Target: regulatory protein RecX from Clostridiaceae bacterium (the sequence may be one domain of it): MVITSIEHVKDKKMLRIFIDDMYAFSIPHNEYLQNPLSENEEITEEQVKYIRENVLVRAARERAVRFLYSRDRSEEEVINKLIFKGFDKDVAKNAAQSLKAIGYIDDNRYARRYLTERIRLKSLSKKALQMELKRKGISDEIIDEALSEFEIEDEEVAYRAAKKKFSKYDIEDKKVQLRIMRFLAHRGFSTETVRKVIKYLQGSRGNYNE

Starting binder, a 74-residue minibinder: SNEEIREELKEIDLELLVIYLKEYEAAKRGYYDYSDYDEDYGPYNEEYAKYRLEARLEVWKISEEELRKYYEEN

Here is the predicted structure of the unmutated complex.
Amino acid sequence: MVITSIEHVKDKKMLRIFIDDMYAFSIPHNEYLQNPLSENEEITEEQVKYIRENVLVRAARERAVRFLYSRDRSEEEVINKLIFKGFDKDVAKNAAQSLKAIGYIDDNRYARRYLTERIRLKSLSKKALQMELKRKGISDEIIDEALSEFEIEDEEVAYRAAKKKFSKYDIEDKKVQLRIMRFLAHRGFSTETVRKVIKYLQGSRGNYNE
Amino acid sequence: SNEEIREELKEIDLELLVIYLKEYEAAKRGYYDYSDYDEDYGPYNEEYAKYRLEARLEVWKISEEELRKYYEEN
Repeated sequence: MVITSIEHVKDKKMLRIFIDDMYAFSIPHNEYLQNPLSENEEITEEQVKYIRENVLVRAARERAVRFLYSRDRSEEEVINKLIFKGFDKDVAKNAAQSLKAIGYIDDNRYARRYLTERIRLKSLSKKALQMELKRKGISDEIIDEALSEFEIEDEEVAYRAAKKKFSKYDIEDKKVQLRIMRFLAHRGFSTETVRKVIKYLQGSRGNYNE
Repeated sequence: SNEEIREELKEIDLELLVIYLKEYEAAKRGYYDYSDYDEDYGPYNEEYAKYRLEARLEVWKISEEELRKYYEEN
């Protein structure tokens, strides 16, 4: 097989390698400098396999670790980041799997830590938390298990959020009630929860003013 | 092997953990760096900085003593 062209990818510091006029793989510029390839150079299938499995997967692991240092990431987040950086999908998946095997990626740990911080910082319904984790690529089984470890009471969470946001407003004003409903709906609370919270705010006003 | 992958990553891990250590030490003094602010986790404080450092040390199987020795030497 012959390397027929080498294509620079603007803004990603990657080179696209073409063999026999077909796309073969993408290699980071810094790895290319250490493992030079030339147009019209002969290359074997074994050499291509070695590059993908050893050079590229190692480079992808290193890039993934730099993404992981700031916080835990889901497996899907890591794979998507590597693809965004220009790594081939199979290389990205292989790198992520090897990091998963040594515990650097752990969706169960991710879900638990995500919920711990999210509950502390945000006033979201249980359903909204489930949907956020699902968007991160966490399986329903892991989401359900992680959520079972927390005592999430939607009515209490919604009440505290609405009280903090609307403490200075007239709760009897229908325009204010509509704002409360929109505010809580955006956070994933059910209509039933919203109605109960408005009722509690009306009763709580009397208690707190006393 | 898993041990070979951990050894491959060790220098990078230590380099990055030094950044965490510096962020924790700054947070202890009331200084926060929001350059890597993550919208999912909110504002960064001393308690959170310590938690993140300790969690990373545990996952990466690096002791705080080993990290501080690396920092002193580099």

Every structure and binding effect described here is computed, not measured, and any of them could be mistaken.

## Candidate 1: D13V and W60F

Two substitutions arrive together. On the binder's first helix, D13 hydrogen-bonds to the target's Y104 and rests against it. On the second helix, W60 sits against the target's V65, Y69 and Y104. Valine replaces the first, phenylalanine the second.

By the model, this candidate is far more likely to bind, and it becomes the current lead.

V13 gives up the hydrogen bond but still touches Y104. F60 keeps all three of tryptophan's neighbors and adds the target's L68. Elsewhere, binder E58 gains a salt bridge with R113, while E15 and D40 lose theirs with R66 and R71. A likely reason is that two nonpolar side chains suit this largely greasy patch, though the pair can't be split into separate credits.

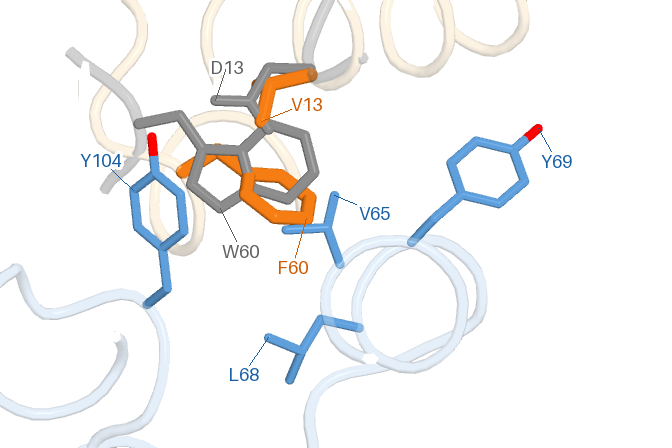
Close-up of W60F and D13V, with the old side chains in gray, the new ones in orange and the target's V65, L68, Y69 and Y104 in blue. The close-ups each come from a single predicted structure, whose polar contacts are dashed; the description keeps to bonds found in a majority of the models.

## Candidate 2: R6K, L9K and D40P

Three positions change on the current lead. R6, on the first helix, lies against the target's I102. L9, one turn along, fills a space between R61, E62, V65 and Y104. D40, in the loop joining the helices, touches L121.

This one is far less likely to bind, by the model, and the lead stays as it was.

The binder settles into a different pose. K6 and P40 have no lasting contact with the target, and K9 reaches only I102. Lysine at 9 probably hurts, since it puts a charge where leucine had nonpolar contacts, but with three edits at once that remains an inference.

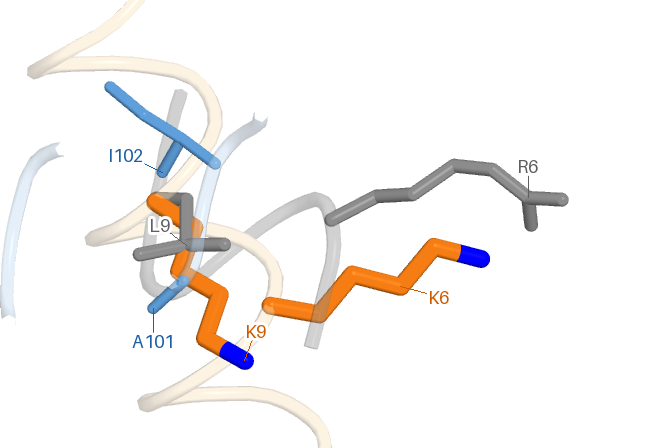
Close-up of L9K and R6K, with the old binder laid onto the new pose and the target's A101 and I102 drawn.

## Candidate 3: L9I and F60V

Both substitutions swap one nonpolar side chain for another. L9 starts with its contacts to the target's R61, E62, V65 and Y104, and F60 with V65, L68, Y69 and Y104.

The model again calls the candidate far less likely to bind, so the lead holds.

I9 keeps R61 and V65 only, and V60 keeps Y104 only. The pose shifts too: D40 regains a salt bridge with R71, while E58 loses the one with R113. Valine is smaller than phenylalanine and has no ring, which may explain the thinner contact at 60. The share owed to each edit is unknown.

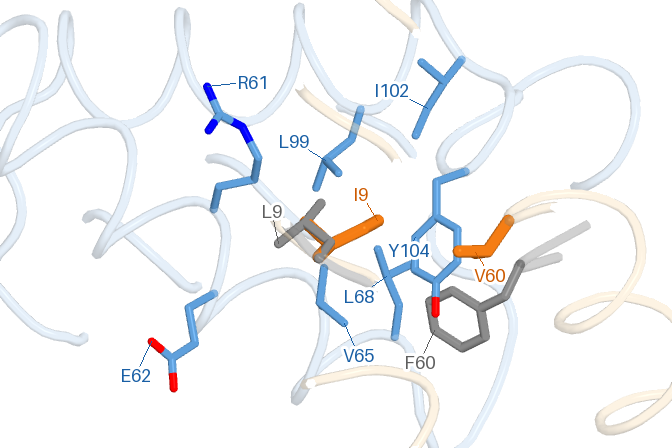
Close-up of L9I and F60V, with the target's R61, E62, V65, L68, L99, I102 and Y104 drawn.

## Candidate 4: E8D, L16I and F60K

E8, on the first helix, forms a salt bridge with the target's R61 and touches R58, with the like-charged E62 nearby. L16, farther along that helix, rests on Y69. F60 again has its four neighbors, V65, L68, Y69 and Y104. The new residues are a shorter acid, a branched isoleucine and a charged lysine.

The candidate is far less likely to bind, by the model, and is not carried forward.

D8 pairs with R58 instead of R61, and I16 actually gains contacts, with V65 and R66. K60, however, keeps only Y104. Lysine's charge is a poor match for the nonpolar surroundings that phenylalanine occupied, which makes it the likeliest culprit, though not a proven one.

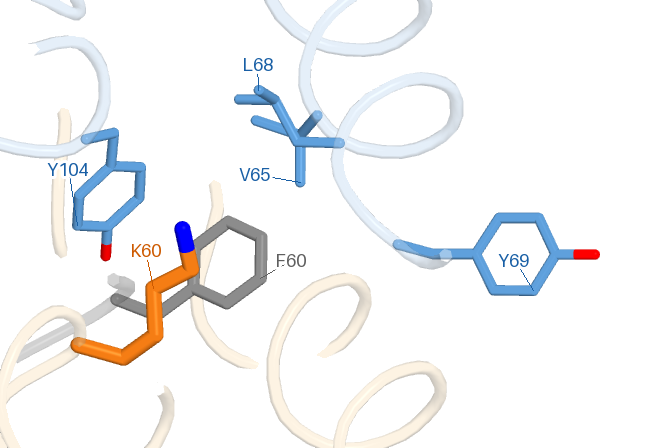
Close-up of F60K, with the target's V65, L68, Y69 and Y104 drawn.

## Candidate 5: F60L

Here position 60 changes alone. The current lead has phenylalanine there, against the target's V65, L68, Y69 and Y104; leucine is also nonpolar, but has no ring.

By the model, this candidate is less likely to bind, and phenylalanine stays.

L60 touches only Y104, to which its backbone also hydrogen-bonds. Neighboring K61 picks up a contact with Y104 as well, without making up the difference. Because nothing else changes, the loss belongs to this substitution: being nonpolar is not enough here, and the wide aromatic ring seems to matter.

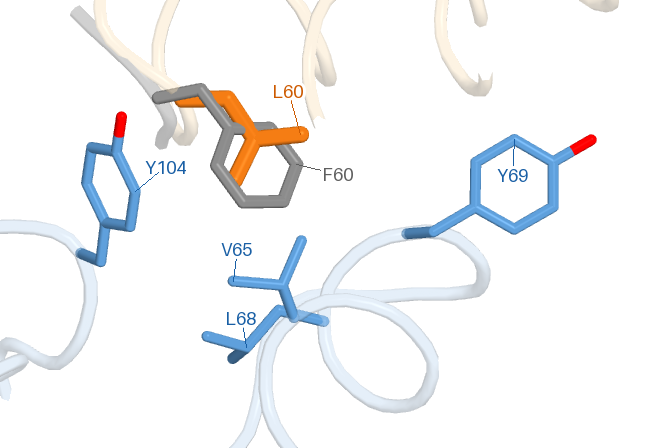
Close-up of F60L, with the target's V65, L68, Y69 and Y104 drawn.

## Candidate 6: R6N and F60M

R6 lies against the target's I102, and F60 against V65, L68, Y69 and Y104. Asparagine removes the charge at 6, and methionine offers a flexible nonpolar chain at 60.

This pair is far less likely to bind, by the model, so the lead is unchanged.

The model can't place this binder with confidence, so there are no new contacts to interpret. Losing the ring at 60 is a plausible contributor, but the effect of R6N can't be separated from it.

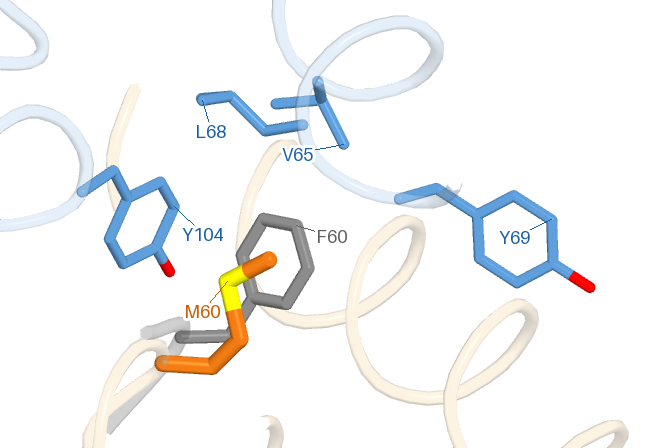
Close-up of F60M, with the variant laid onto the earlier design's pose and the target's V65, L68, Y69 and Y104 drawn.

## Candidate 7: D40E

In the loop, D40 touches the target's L121. Glutamate keeps the negative charge and lengthens the side chain slightly.

The model sees no real difference in the chance of binding, and the lead keeps its aspartate.

E40 makes no lasting contact with the target. Since giving up L121 costs nothing noticeable, that contact probably contributes little.

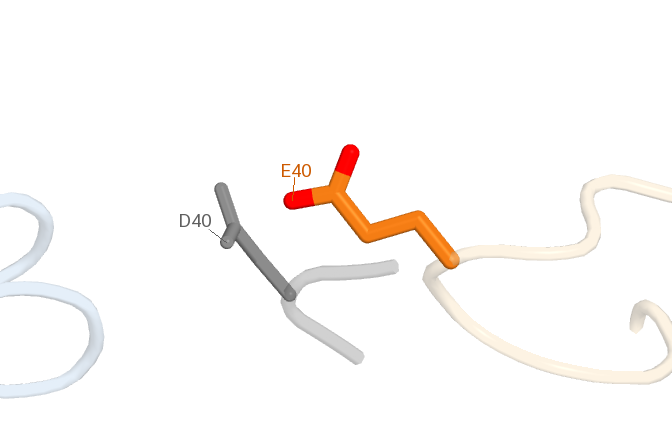
Close-up of D40E, with the old binder laid onto the new pose and no target residue close enough to be drawn.

## Candidate 8: R6S, E8K and V59L

R6 touches the target's I102. E8 has its salt bridge with R61 and its contact with R58. V59, on the second helix, lies against D72 and R109. Serine, lysine and leucine take their places.

The result is far less likely to bind, by the model, and the lead remains.

Again, no reliable placement emerges, so the contacts can't explain the result. The charge reversal at 8 is a reasonable suspect, because lysine would face two target arginines, R58 and R61. The other two edits may also contribute.

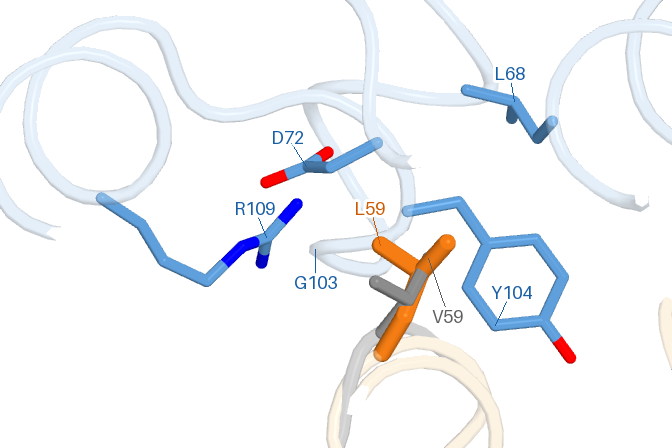
Close-up of V59L, with the target's L68, D72, G103, Y104 and R109 drawn.

## Candidate 9: E8D, L9R and Y20D

All three positions lie on the first helix. E8 pairs with the target's R61, L9 contacts R61, E62, V65 and Y104, and Y20 rests on Y69 while hydrogen-bonding to its backbone. Aspartate goes in at 8 and 20, and arginine at 9.

The model rates this candidate far less likely to bind, and nothing is carried forward.

Its pose is too uncertain to read contacts from. Arginine at 9 would bring a positive charge close to the target's R61, and aspartate at 20 would replace a ring with a small charged group. Either could hurt; the trial can't say which does.

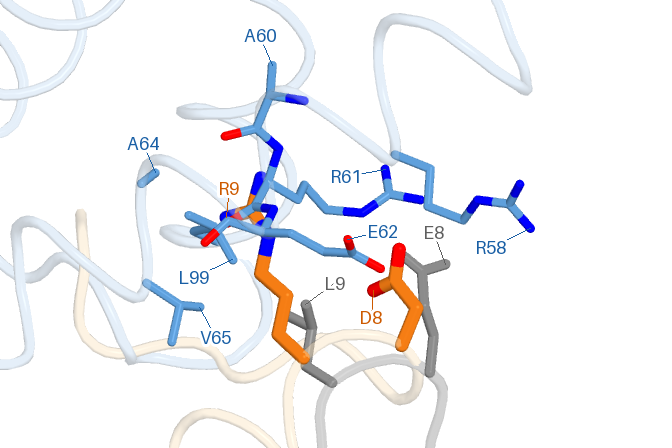
Close-up of L9R and E8D, with the variant laid onto the earlier design's pose and the target's R58, A60, R61, E62, A64, V65 and L99 drawn.

## Candidate 10: R56Y

R56, on the second helix, touches the target's Y69 and R71. Tyrosine removes its positive charge and adds a ring.

This candidate is less likely to bind, by the model, and arginine stays.

Locally, Y56 looks good: it touches the same two residues and hydrogen-bonds to the backbone of both. The losses lie elsewhere, as E58 drops its salt bridge with R113, F60 leaves Y69 and K61 leaves G103. The new contacts at 56 evidently don't make up for these, though why the neighbors move is unclear.

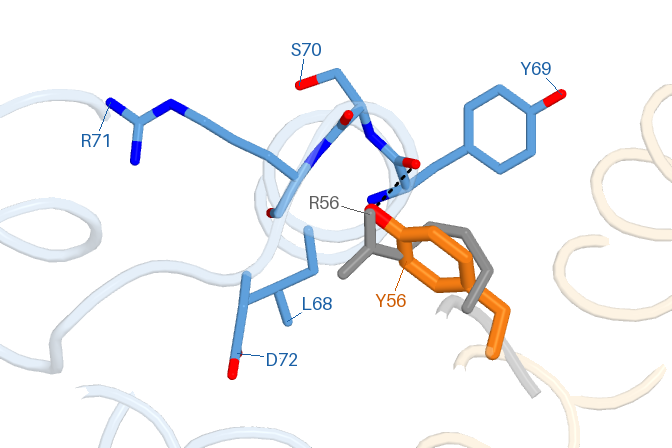
Close-up of R56Y, with the target's L68, Y69, S70, R71 and D72 drawn.

## Candidate 11: N2D and V59M

N2, near the start of the first helix, touches the target's I102, and V59 touches D72 and R109. Aspartate adds a charge at 2, and methionine a longer nonpolar chain at 59.

By the model, the pair is less likely to bind, and the lead stands.

Both new residues keep the contacts of the old ones, so the direct contacts don't explain the drop. F60 does lose Y69, and K61 loses G103, but neither change can be pinned on one edit.

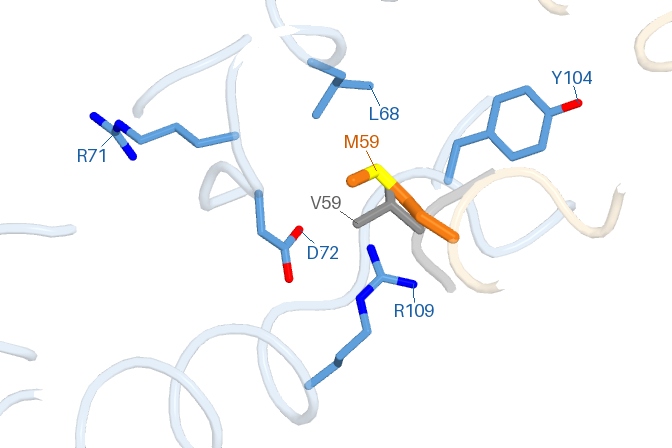
Close-up of V59M, with the target's L68, R71, D72, Y104 and R109 drawn.

## Candidate 12: A55S

A55, on the second helix, only grazes the target's R113. Serine is nearly as small but carries a hydroxyl group.

This candidate is more likely to bind, by the model, and becomes the current lead.

S55 hydrogen-bonds to R113, something alanine's side chain cannot do. Nearby, R56 gains a salt bridge with D72 and a hydrogen bond to the backbone of L68, and L16 regains V65. F60 gives up V65 and K61 gives up G103. The added polar contact is the likeliest reason for the gain.

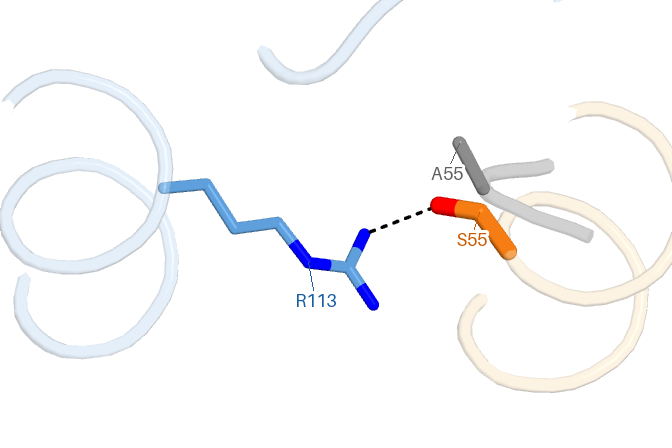
Close-up of A55S, with the target's R113 drawn.

## Candidate 13: R56Y, on the new lead

The same substitution returns in a new setting. R56 now has a salt bridge with the target's D72, a hydrogen bond to the backbone of L68 and a contact with R71, with the like-charged R113 close by.

It is far less likely to bind, by the model, so R56 is kept.

Y56 still touches R71 and hydrogen-bonds to the backbone of D72, but uncharged tyrosine can't replace the salt bridge. S55 also loses its hydrogen bond to R113, and F60 its contact with Y69. Arginine's charge probably matters more now that it is paired with D72.

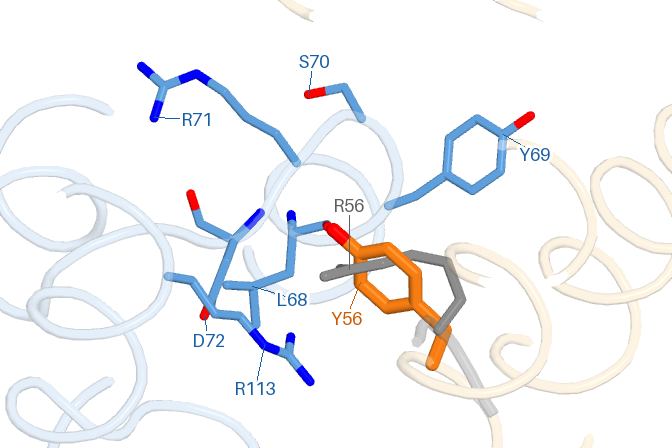
Close-up of R56Y, with the target's L68, Y69, S70, R71, D72 and R113 drawn.

## Candidate 14: E23Q

E23 lies toward the end of the first helix and has no lasting contact with the target. Glutamine has a similar shape without the charge.

The chance of binding is essentially unchanged, by the model, and the lead keeps glutamate.

Q23 has no lasting contact either, which fits the flat result.

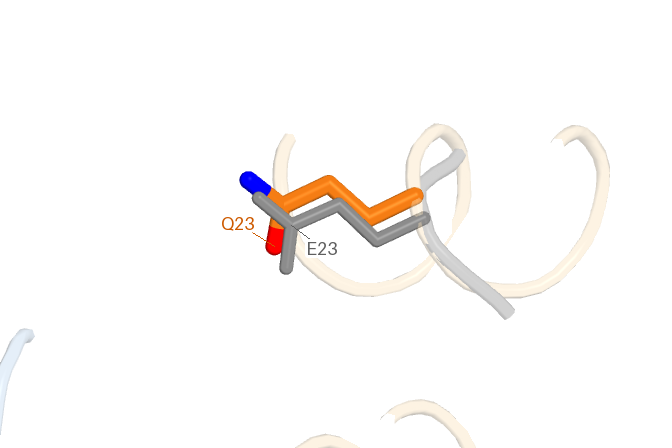
Close-up of E23Q, with no target residue close enough to be drawn.

## Candidate 15: E8D

This time E8D is tested alone. In the lead, E8 has its salt bridge with the target's R61 and a contact with R58.

The model puts the candidate level with the lead, which stays in place.

D8, one carbon shorter, loses the salt bridge and only brushes R58, while I12 gains a contact with R66. Position 8 seems to tolerate the shorter acid, so E8D is unlikely to be the main problem in the earlier combinations that include it.

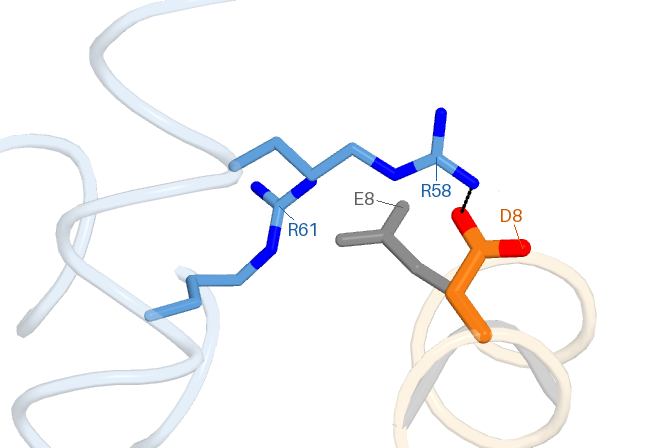
Close-up of E8D, with the target's R58 and R61 drawn.

## Candidate 16: Y20L, Y34P and Y48T

Y20 rests on the target's Y69 and hydrogen-bonds to the backbone of Y69 and S70. Y34, in the loop, and Y48, on the second helix, have no lasting contact with the target. Leucine, proline and threonine replace them.

This candidate is more likely to bind, by the model, and takes over as the lead.

L20 still touches Y69 but loses both hydrogen bonds. In return, I19 gains a contact with Y69, and R56 gains both a contact with Y69 and a hydrogen bond to its backbone. These gains may offset the loss, but the contacts don't show which substitution is responsible.

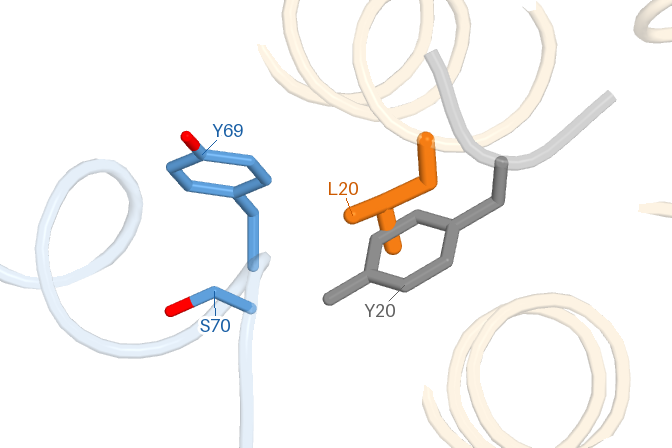
Close-up of Y20L, with the target's Y69 and S70 drawn.

This last lead is the best design overall. It carries D13V, Y20L, Y34P, Y48T, A55S and W60F, and by the model it is far more likely to bind than the starting binder.

Final binder: SNEEIREELKEIVLELLVILLKEYEAAKRGYYDPSDYDEDYGPYNEETAKYRLESRLEVFKISEEELRKYYEEN

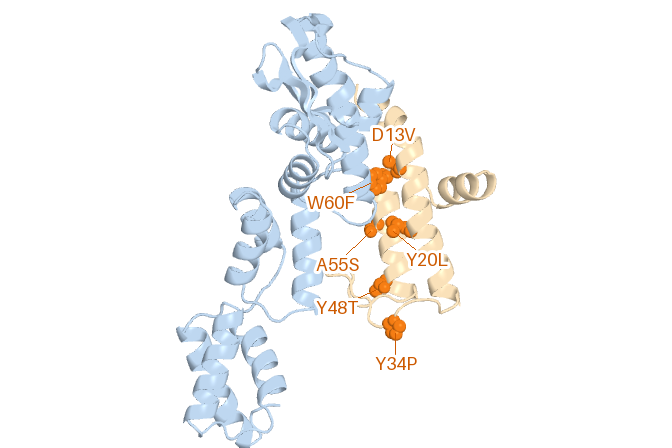
The whole final complex, with the target in pale blue, the binder in pale orange and the side chains that differ from the start as orange spheres.

## What this target wants from a binder

The predictions favor a nonpolar stripe along the first helix, facing the target's V65, Y69 and Y104. Leucine at 9 and 16 serves it well. Every candidate that changes L9, whether to lysine, isoleucine or arginine, fares far worse, though always alongside other edits. Leucine at 20 comes with the last gain, again in company.

On the second helix, position 60 wants a phenylalanine against L68, Y69 and Y104. Leucine alone is worse there, and valine, lysine and methionine all appear in candidates that fare far worse. Position 56 wants arginine, which can pair with D72 and reach the backbone around it; tyrosine loses both times it is tried. Position 55 suits a small polar serine beside R113. Valine at 59 is the safer choice, since the candidates with leucine or methionine both lose ground, though neither tests it alone.

Around the target's arginines, acids are the natural partners. Position 8 accepts glutamate or aspartate, and position 40 tolerates either as well. What the predictions advise against is placing positive charge in the nonpolar stripe or beside R58 and R61, and trading the ring at 60 for a side chain without one.